Engineer: The target is the microcin J25-processing protein McjB C-terminal domain-containing protein from Pseudoclavibacter: MSLPLSAQPSITTRGRRALTVRCTVSVAFLITYARPRRIRRLLVELSRGARPSTREQAEAVRAEVCGVSERCAGEGCLQRSIATVLLCRLDGHAPNWCSGYRTGPFVAHAWVEADGMPVSEPPEVASYKRVLTTEQGRP

The starting antibody Fv, numbered sequentially along its heavy (HC) and light (LC) chains, is: VH: QVQLVQSGAEVKKPGASVKVSCKAFGYTTFLLLGHWVRQAPGQGLEWVGWIIMEADDTNYAQKFQGRVTMTRDTSISTAYMELSRLRSDDTAVYYCARESFQYDKPGGLAYWGQGTMVTVSS VL: DIQMTQSPSSVSASVGDRVTIACRASQSIKSYLNWYQQRPGKAPQLLIYAASYLQSGVPSRFSGSGSGTDFTLTINSLQPEDFATYYCQQLKSDHHTFGGGTKLEIK

Co-folded model of the target and the binder:
Amino acid sequence: MSLPLSAQPSITTRGRRALTVRCTVSVAFLITYARPRRIRRLLVELSRGARPSTREQAEAVRAEVCGVSERCAGEGCLQRSIATVLLCRLDGHAPNWCSGYRTGPFVAHAWVEADGMPVSEPPEVASYKRVLTTEQGRP
Amino acid sequence: QVQLVQSGAEVKKPGASVKVSCKAFGYTTFLLLGHWVRQAPGQGLEWVGWIIMEADDTNYAQKFQGRVTMTRDTSISTAYMELSRLRSDDTAVYYCARESFQYDKPGGLAYWGQGTMVTVSS
Amino acid sequence: DIQMTQSPSSVSASVGDRVTIACRASQSIKSYLNWYQQRPGKAPQLLIYAASYLQSGVPSRFSGSGSGTDFTLTINSLQPEDFATYYCQQLKSDHHTFGGGTKLEIK
Repeated sequence: MSLPLSAQPSITTRGRRALTVRCTVSVAFLITYARPRRIRRLLVELSRGARPSTREQAEAVRAEVCGVSERCAGEGCLQRSIATVLLCRLDGHAPNWCSGYRTGPFVAHAWVEADGMPVSEPPEVASYKRVLTTEQGRP
Repeated sequence: QVQLVQSGAEVKKPGASVKVSCKAFGYTTFLLLGHWVRQAPGQGLEWVGWIIMEADDTNYAQKFQGRVTMTRDTSISTAYMELSRLRSDDTAVYYCARESFQYDKPGGLAYWGQGTMVTVSS
Repeated sequence: DIQMTQSPSSVSASVGDRVTIACRASQSIKSYLNWYQQRPGKAPQLLIYAASYLQSGVPSRFSGSGSGTDFTLTINSLQPEDFATYYCQQLKSDHHTFGGGTKLEIK
């Protein structure tokens, strides 16, 4: 039995913003072919100098990502999380990117955090063991 | 699409340690569990433990707690299993295996190394 | 630990036969069960994951069913290459337990 996935919050974008979001999602899809530690390093470098995203900023950007991509709105947590960081960065801020797992059974997940909390994730994700993060002073 | 190549056979005396390596060729996209499974001659499969290749998180079967150490070197895509204080009943083929990884879903061990025979005899 | 009991321990069958192999868990593992095939002298190969989903490249004569504590692997129309040992594995708990195996022999 697979882990149930809720439909992700999304919003529709128009005009130049829609193009920007679609392009950002496309770049994120390409980045998913890199190894996880390289993805982390890239996202750390991209986030250098940026203000931390507020929860509201990260939520809105994440919703835009899900609005243009069915993969990101569904089973594409890696693509969704990377695209959210990229688009936040284009907007002048950066959330923390995380990947981690739970056990019983082992299930891996990728997400973004603002103010130390997962953004638009089920409550159980807050207790996942973080393996990779872009948070300063962490691996 | 992933190929796993293990180090060669080992002959050890009781009380010694053995370190088996498992190098991966090909690509994995996220949190790869490096599993170790052993099989004594004529016996079934026995799970030894796993390590997360992108971190040092480990989980060992109770039977091996205190005797097994799993490590990895991500720069060369290699996992290691070291088993100490060897006994004759540790004689087995030791396999490394990797999951067919899927986000948000548990996986199965789709990729297996060729096995490393470890013989423990006096 | 969750114990996995396979039955039978061995079975003799002929090419073309239908064979059913059972695996029972000591407590519910929902559908977190995999099946593996191991030919003599070879590493195991994944056949079925999540109790019933066929791994890529596995012939459709293999099928899995069950949930909770009782699971079966069925092989329809046995072929010569199917004579091997079959293992179930639970992954519901942190410690992943294999069944004892079922050896499928040519009659």

Analyst: Every structure and outcome here comes from computation, not from an assay.

Engineer: HC Phe30 rests against target Pro36, Leu78, Trp97 and Ser99. What would you expect from HC phenylalanine 30 to valine?

Analyst: Expect roughly unchanged binding. Valine reaches only target Pro36, so the ring's wider coverage seems dispensable. The starting design remains the reference.

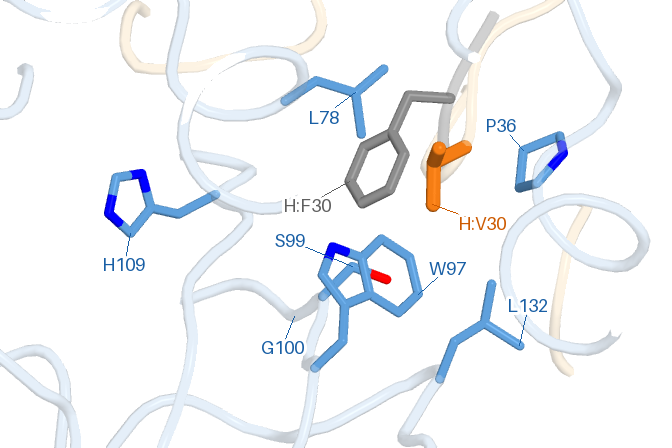
HC phenylalanine 30 to valine near target Pro36 and Trp97, with the old side chain gray, the new orange and the target blue. The close-ups each come from a single predicted structure, whose polar contacts are dashed; only those that persist from model to model count as bonds in the text.

Engineer: Any benefit from HC phenylalanine 30 to isoleucine, HC glutamate 99 to aspartate and LC lysine 92 to tyrosine? HC Phe30 covers that same patch, HC Glu99 has no stable partner, and LC Lys92 grazes target Gly104 and Pro105.

Analyst: No predicted benefit, no harm. Isoleucine keeps target Pro36 and Trp97, while the other two stay peripheral. A smaller hydrophobic residue again appears sufficient.

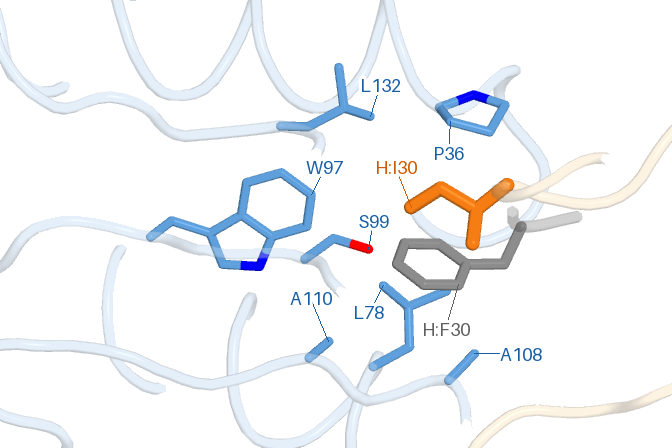
HC phenylalanine 30 to isoleucine, beside target Pro36 and Trp97.

Engineer: HC Leu33 touches target Phe106, HC Glu54 engages target Arg35, Pro36 and Arg37, and HC Tyr103 lies against target Cys77, Leu78 and His109. Would HC leucine 33 to lysine, glutamate 54 to tryptophan and tyrosine 103 to leucine hurt the grip?

Analyst: Yes, predicted binding weakens. Tryptophan loses the salt bridge to target Arg35 and the hydrogen bond with Arg37, leucine trades target His109 for Ala108, and lysine brings a charge against target Phe106. Any of these could contribute.

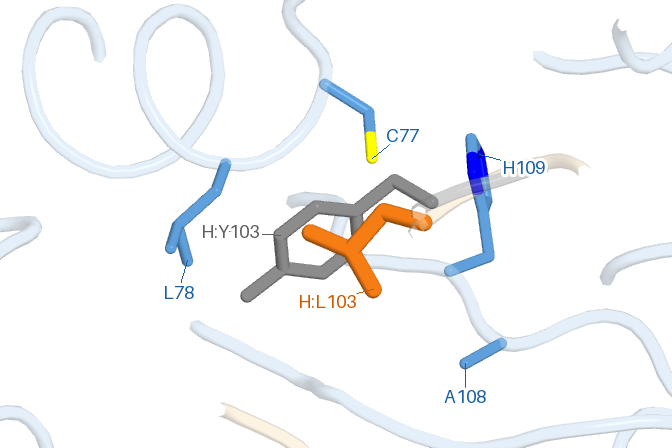
HC tyrosine 103 to leucine, among target Cys77, Leu78 and His109.

Engineer: HC Pro106, in CDR-H3, leans on target Pro105. Is HC proline 106 to valine tolerated without loss of affinity?

Analyst: Yes, and predicted affinity even improves. Valine keeps that contact and forms a backbone hydrogen bond with target Met1, while HC Asp104 gains one with target Leu3. Unlike proline, valine has a backbone NH and more freedom, which may help the loop meet the target's N-terminus. This becomes the reference.

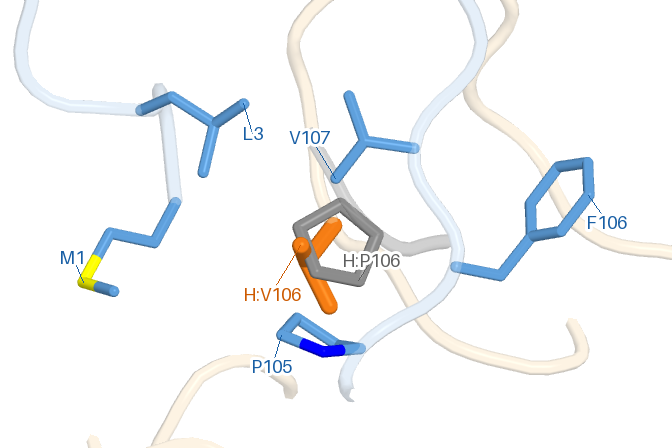
HC proline 106 to valine, with target Met1, Leu3 and Pro105.

Engineer: LC Asp94 hydrogen-bonds to target Thr103 and the Gly104 backbone. Does LC aspartate 94 to asparagine tighten or loosen the complex?

Analyst: Neither; the modelled complex holds about as well. Asparagine retains only the bond to target Thr103, suggesting that the charge and the other bond matter little.

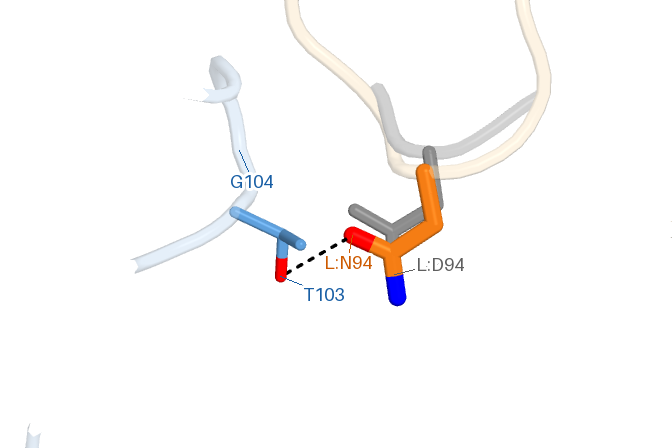
LC aspartate 94 to asparagine, beside target Thr103 and Gly104.

Engineer: HC Leu31 contacts target Ala108, which HC Gln102 brushes, and LC Tyr32 touches target Met1 and Pro105. Do HC leucine 31 to glutamate, HC glutamine 102 to aspartate and LC tyrosine 32 to leucine reduce binding?

Analyst: No, predicted binding holds. Neither acid finds a partner, leucine keeps only target Pro105, and HC Lys105 loses its salt bridge to target Glu75. New packing elsewhere, including HC Tyr103 against target Ala110, may compensate.

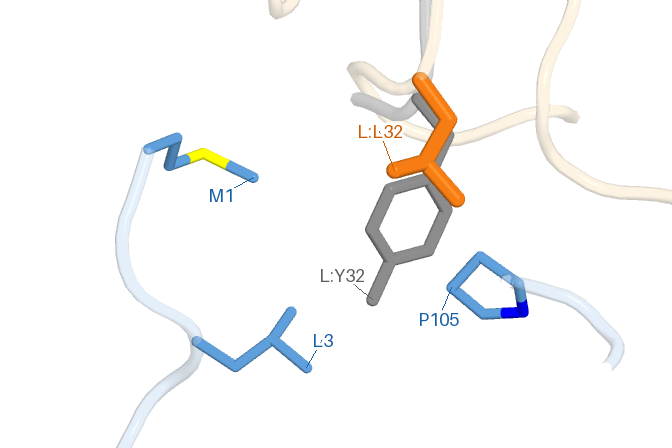
LC tyrosine 32 to leucine, near target Met1 and Pro105.

Engineer: What would you expect from HC phenylalanine 101 to glutamine, tyrosine 103 to isoleucine and aspartate 104 to isoleucine? In the reference, HC Phe101 has no lasting contact, HC Tyr103 meets target Cys77, Leu78, Ala108 and His109, and HC Asp104 hydrogen-bonds with target Leu3, Ala108 and His109.

Analyst: Expect weaker binding, likely. HC Ile103 disengages, and HC Ile104 merely touches target Glu75. Losing both the ring's packing and the neighbouring hydrogen bonds plausibly unseats the loop.

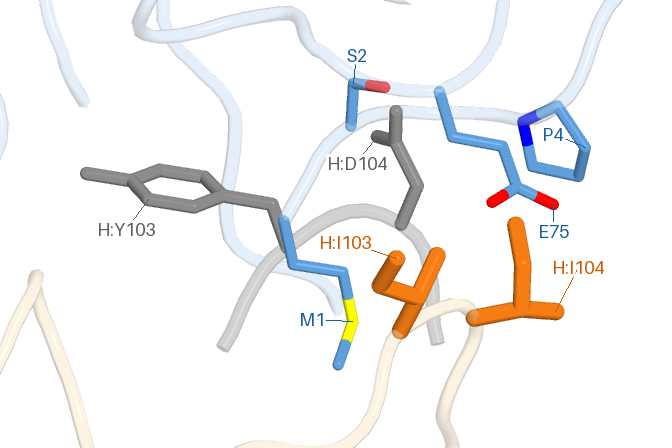
HC tyrosine 103 and aspartate 104 to isoleucine near target Glu75, with the old binder overlaid on the new pose.

Engineer: HC Asp57 hydrogen-bonds to target Tyr101 and pairs with target Lys129; HC Leu33 and Asp104 sit as before. Any benefit from HC leucine 33 to methionine, aspartate 57 to tyrosine and aspartate 104 to tyrosine?

Analyst: None. The set is a predicted liability. Methionine still meets target Phe106, but HC Tyr57 loses both polar links, and HC Tyr104 rests on target Leu3 and His109 without hydrogen-bonding to them. Bulk seems a poor substitute for the aspartates' interactions.

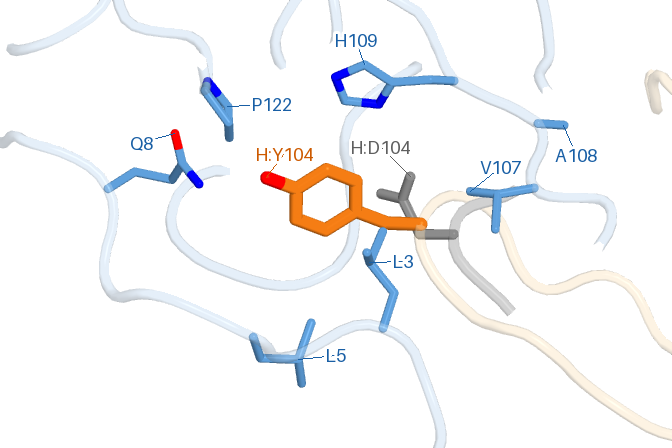
HC aspartate 104 to tyrosine, among target Leu3, Leu5 and His109.

Engineer: Would HC aspartate 57 to asparagine, LC tyrosine 32 to serine and LC tyrosine 49 to glycine hurt the grip? The aspartate holds target Tyr101 and Lys129, LC Tyr32 covers target Met1 and Pro105, and LC Tyr49 skims that methionine.

Analyst: Yes, they are predicted to weaken it. Asparagine keeps target Tyr101 but loses the salt bridge, and the smaller LC residues make little or no contact. The missing charge, the missing rings or both may be responsible.

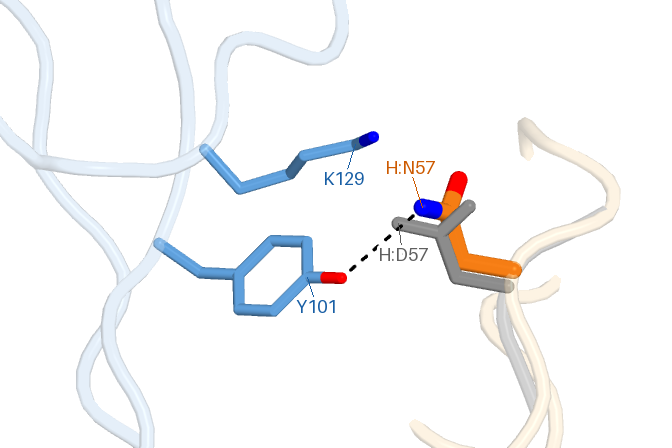
HC aspartate 57 to asparagine, with target Tyr101 and Lys129.

Engineer: Are HC leucine 31 to isoleucine, aspartate 57 to lysine and tyrosine 103 to arginine tolerated? The originals contact target Ala108, Tyr101 with Lys129, and the Leu78 patch, respectively.

Analyst: No, predicted affinity drops, and the pose shifts. Isoleucine gains packing, but lysine forfeits the pairing with target Lys129. Arginine bridges to target Glu75 while approaching the like-charged Arg71. Both new positive charges look poorly placed, though neither is tested alone.

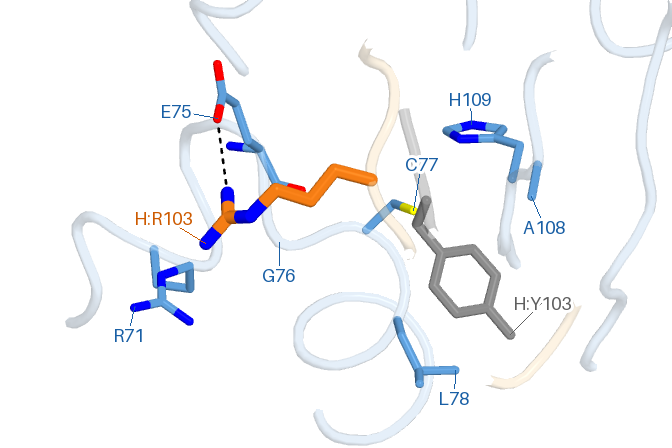
HC tyrosine 103 to arginine, near target Arg71 and Glu75.

Engineer: HC Tyr103 occupies that patch, while HC Val106 and LC Tyr32 both meet target Met1 and Pro105. Do HC tyrosine 103 to alanine, HC valine 106 to leucine and LC tyrosine 32 to phenylalanine tighten or loosen the complex?

Analyst: They loosen the modelled complex. Alanine hardly reaches the target, leucine touches target Met1 and Leu3 without the backbone bond, and phenylalanine keeps only target Pro105. The vacated patch is a plausible cause.

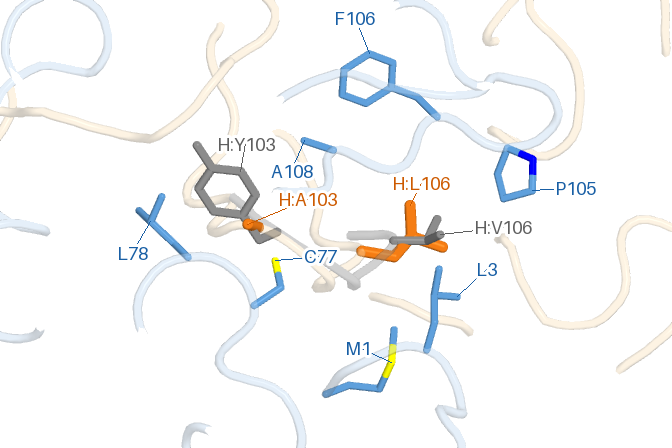
HC tyrosine 103 to alanine and valine 106 to leucine, with target Met1 and Leu78.

Engineer: Do HC glutamate 99 to asparagine, HC tyrosine 103 to phenylalanine and LC leucine 91 to aspartate reduce binding? The tyrosine sits as before; HC Glu99 grazes target Phe106, and LC Leu91 target Pro105.

Analyst: No, they increase predicted binding, and all three join the reference. Phenylalanine preserves contact with target Cys77, Leu78, Ala108 and His109, so the hydroxyl seems unnecessary. The other two hardly engage, though HC Phe30, Leu31 and Ala55 gain packing. No single mutation can take the credit.

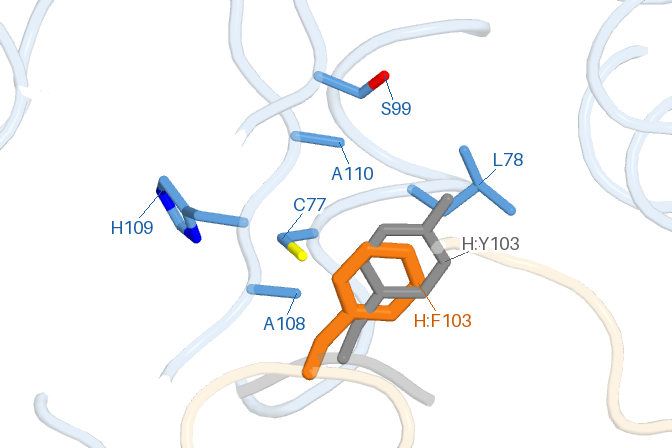
HC tyrosine 103 to phenylalanine, among target Cys77, Leu78 and His109.

Engineer: HC Thr29 brushes target Pro36, HC Gly107 has no regular partner, and LC Asp91 skims target Pro105. What would you expect from HC threonine 29 to glutamate, HC glycine 107 to threonine and LC aspartate 91 to isoleucine?

Analyst: Expect about the same binding, so the reference stands. All three stay at the margins, which probably explains their tolerance.

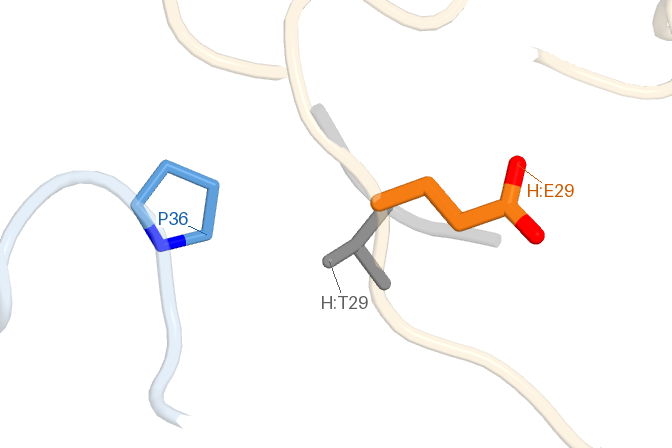
HC threonine 29 to glutamate, beside target Pro36.

Engineer: HC Phe101 makes no consistent target contact. Any benefit from HC phenylalanine 101 to glycine?

Analyst: Neither benefit nor harm is predicted. Glycine makes no contact either, and the loop apparently manages without this ring.

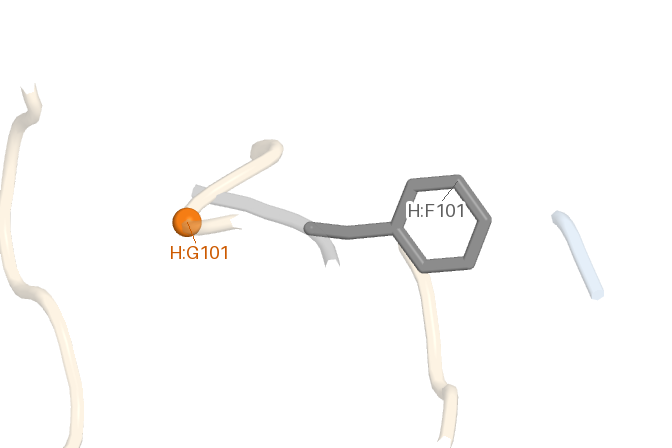
HC phenylalanine 101 to glycine, with the old binder overlaid on the new pose and no target residue close enough to draw.

Engineer: HC Asp104 touches target Leu5 and hydrogen-bonds with target His109 and the Ala108 backbone. Would HC aspartate 104 to glycine hurt the grip?

Analyst: Yes, it would weaken modelled binding. The backbone bond survives, but the contacts with target Leu5 and His109 vanish. This lone mutation suggests the side chain matters, although glycine's flexibility could add to the cost.

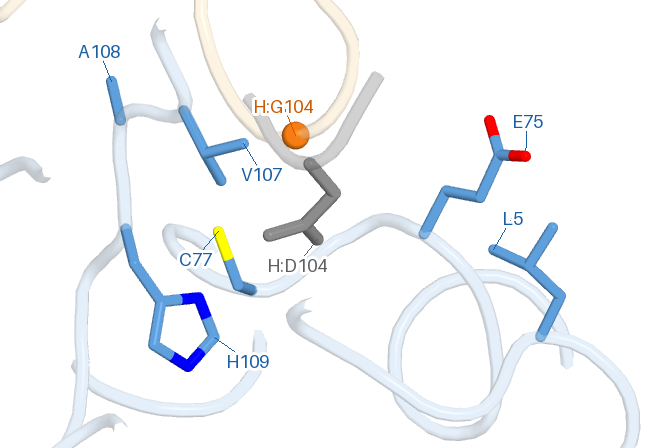
HC aspartate 104 to glycine, with target Leu5, Ala108 and His109.

Engineer: HC Lys105 forms a salt bridge with target Glu75, LC Tyr32 meets target Pro105, and LC Tyr53 touches target Ser2. Are HC lysine 105 to leucine, LC tyrosine 32 to threonine and LC tyrosine 53 to aspartate tolerated?

Analyst: No, computed affinity falls. Threonine keeps its contact, but the other two lose theirs. The salt bridge disappears harmlessly in an earlier round, so its loss may not be the whole explanation.

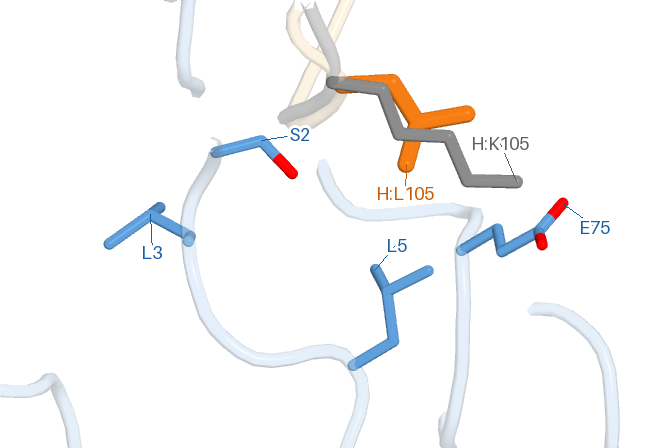
HC lysine 105 to leucine, near target Ser2 and Glu75.

Engineer: Which design comes out best?

Analyst: The one carrying HC glutamate 99 to asparagine, tyrosine 103 to phenylalanine and proline 106 to valine, plus LC leucine 91 to aspartate. Its interface is confidently modelled, and it is predicted to bind far better than the start: VH: QVQLVQSGAEVKKPGASVKVSCKAFGYTTFLLLGHWVRQAPGQGLEWVGWIIMEADDTNYAQKFQGRVTMTRDTSISTAYMELSRLRSDDTAVYYCARNSFQFDKVGGLAYWGQGTMVTVSS VL: DIQMTQSPSSVSASVGDRVTIACRASQSIKSYLNWYQQRPGKAPQLLIYAASYLQSGVPSRFSGSGSGTDFTLTINSLQPEDFATYYCQQDKSDHHTFGGGTKLEIK

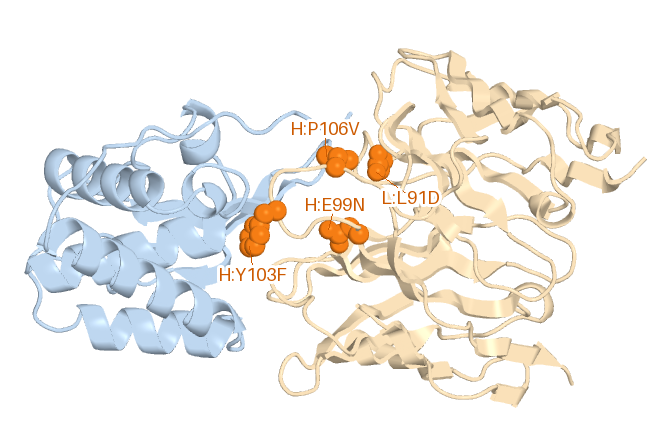
The final complex, with the target pale blue, the binder pale orange and the mutated side chains as orange spheres.

Engineer: What does this target want from a binder?

Analyst: The predictions favor a CDR-H3 with an aromatic ring at HC 103 against target Cys77, Leu78 and His109, aspartate at HC 104 bonding to that histidine, and valine rather than proline at HC 106, near the target's N-terminus. They also favor keeping aspartate at HC 57 opposite target Lys129. HC 30 accepts smaller hydrophobic residues, HC 101 needs no ring, and LC 94 needs no charge.

Avoid stripping the HC 104 side chain, replacing HC Asp57, or putting aliphatic or positive residues at HC 103, although the evidence at HC 57 and 103 comes only from combined mutations.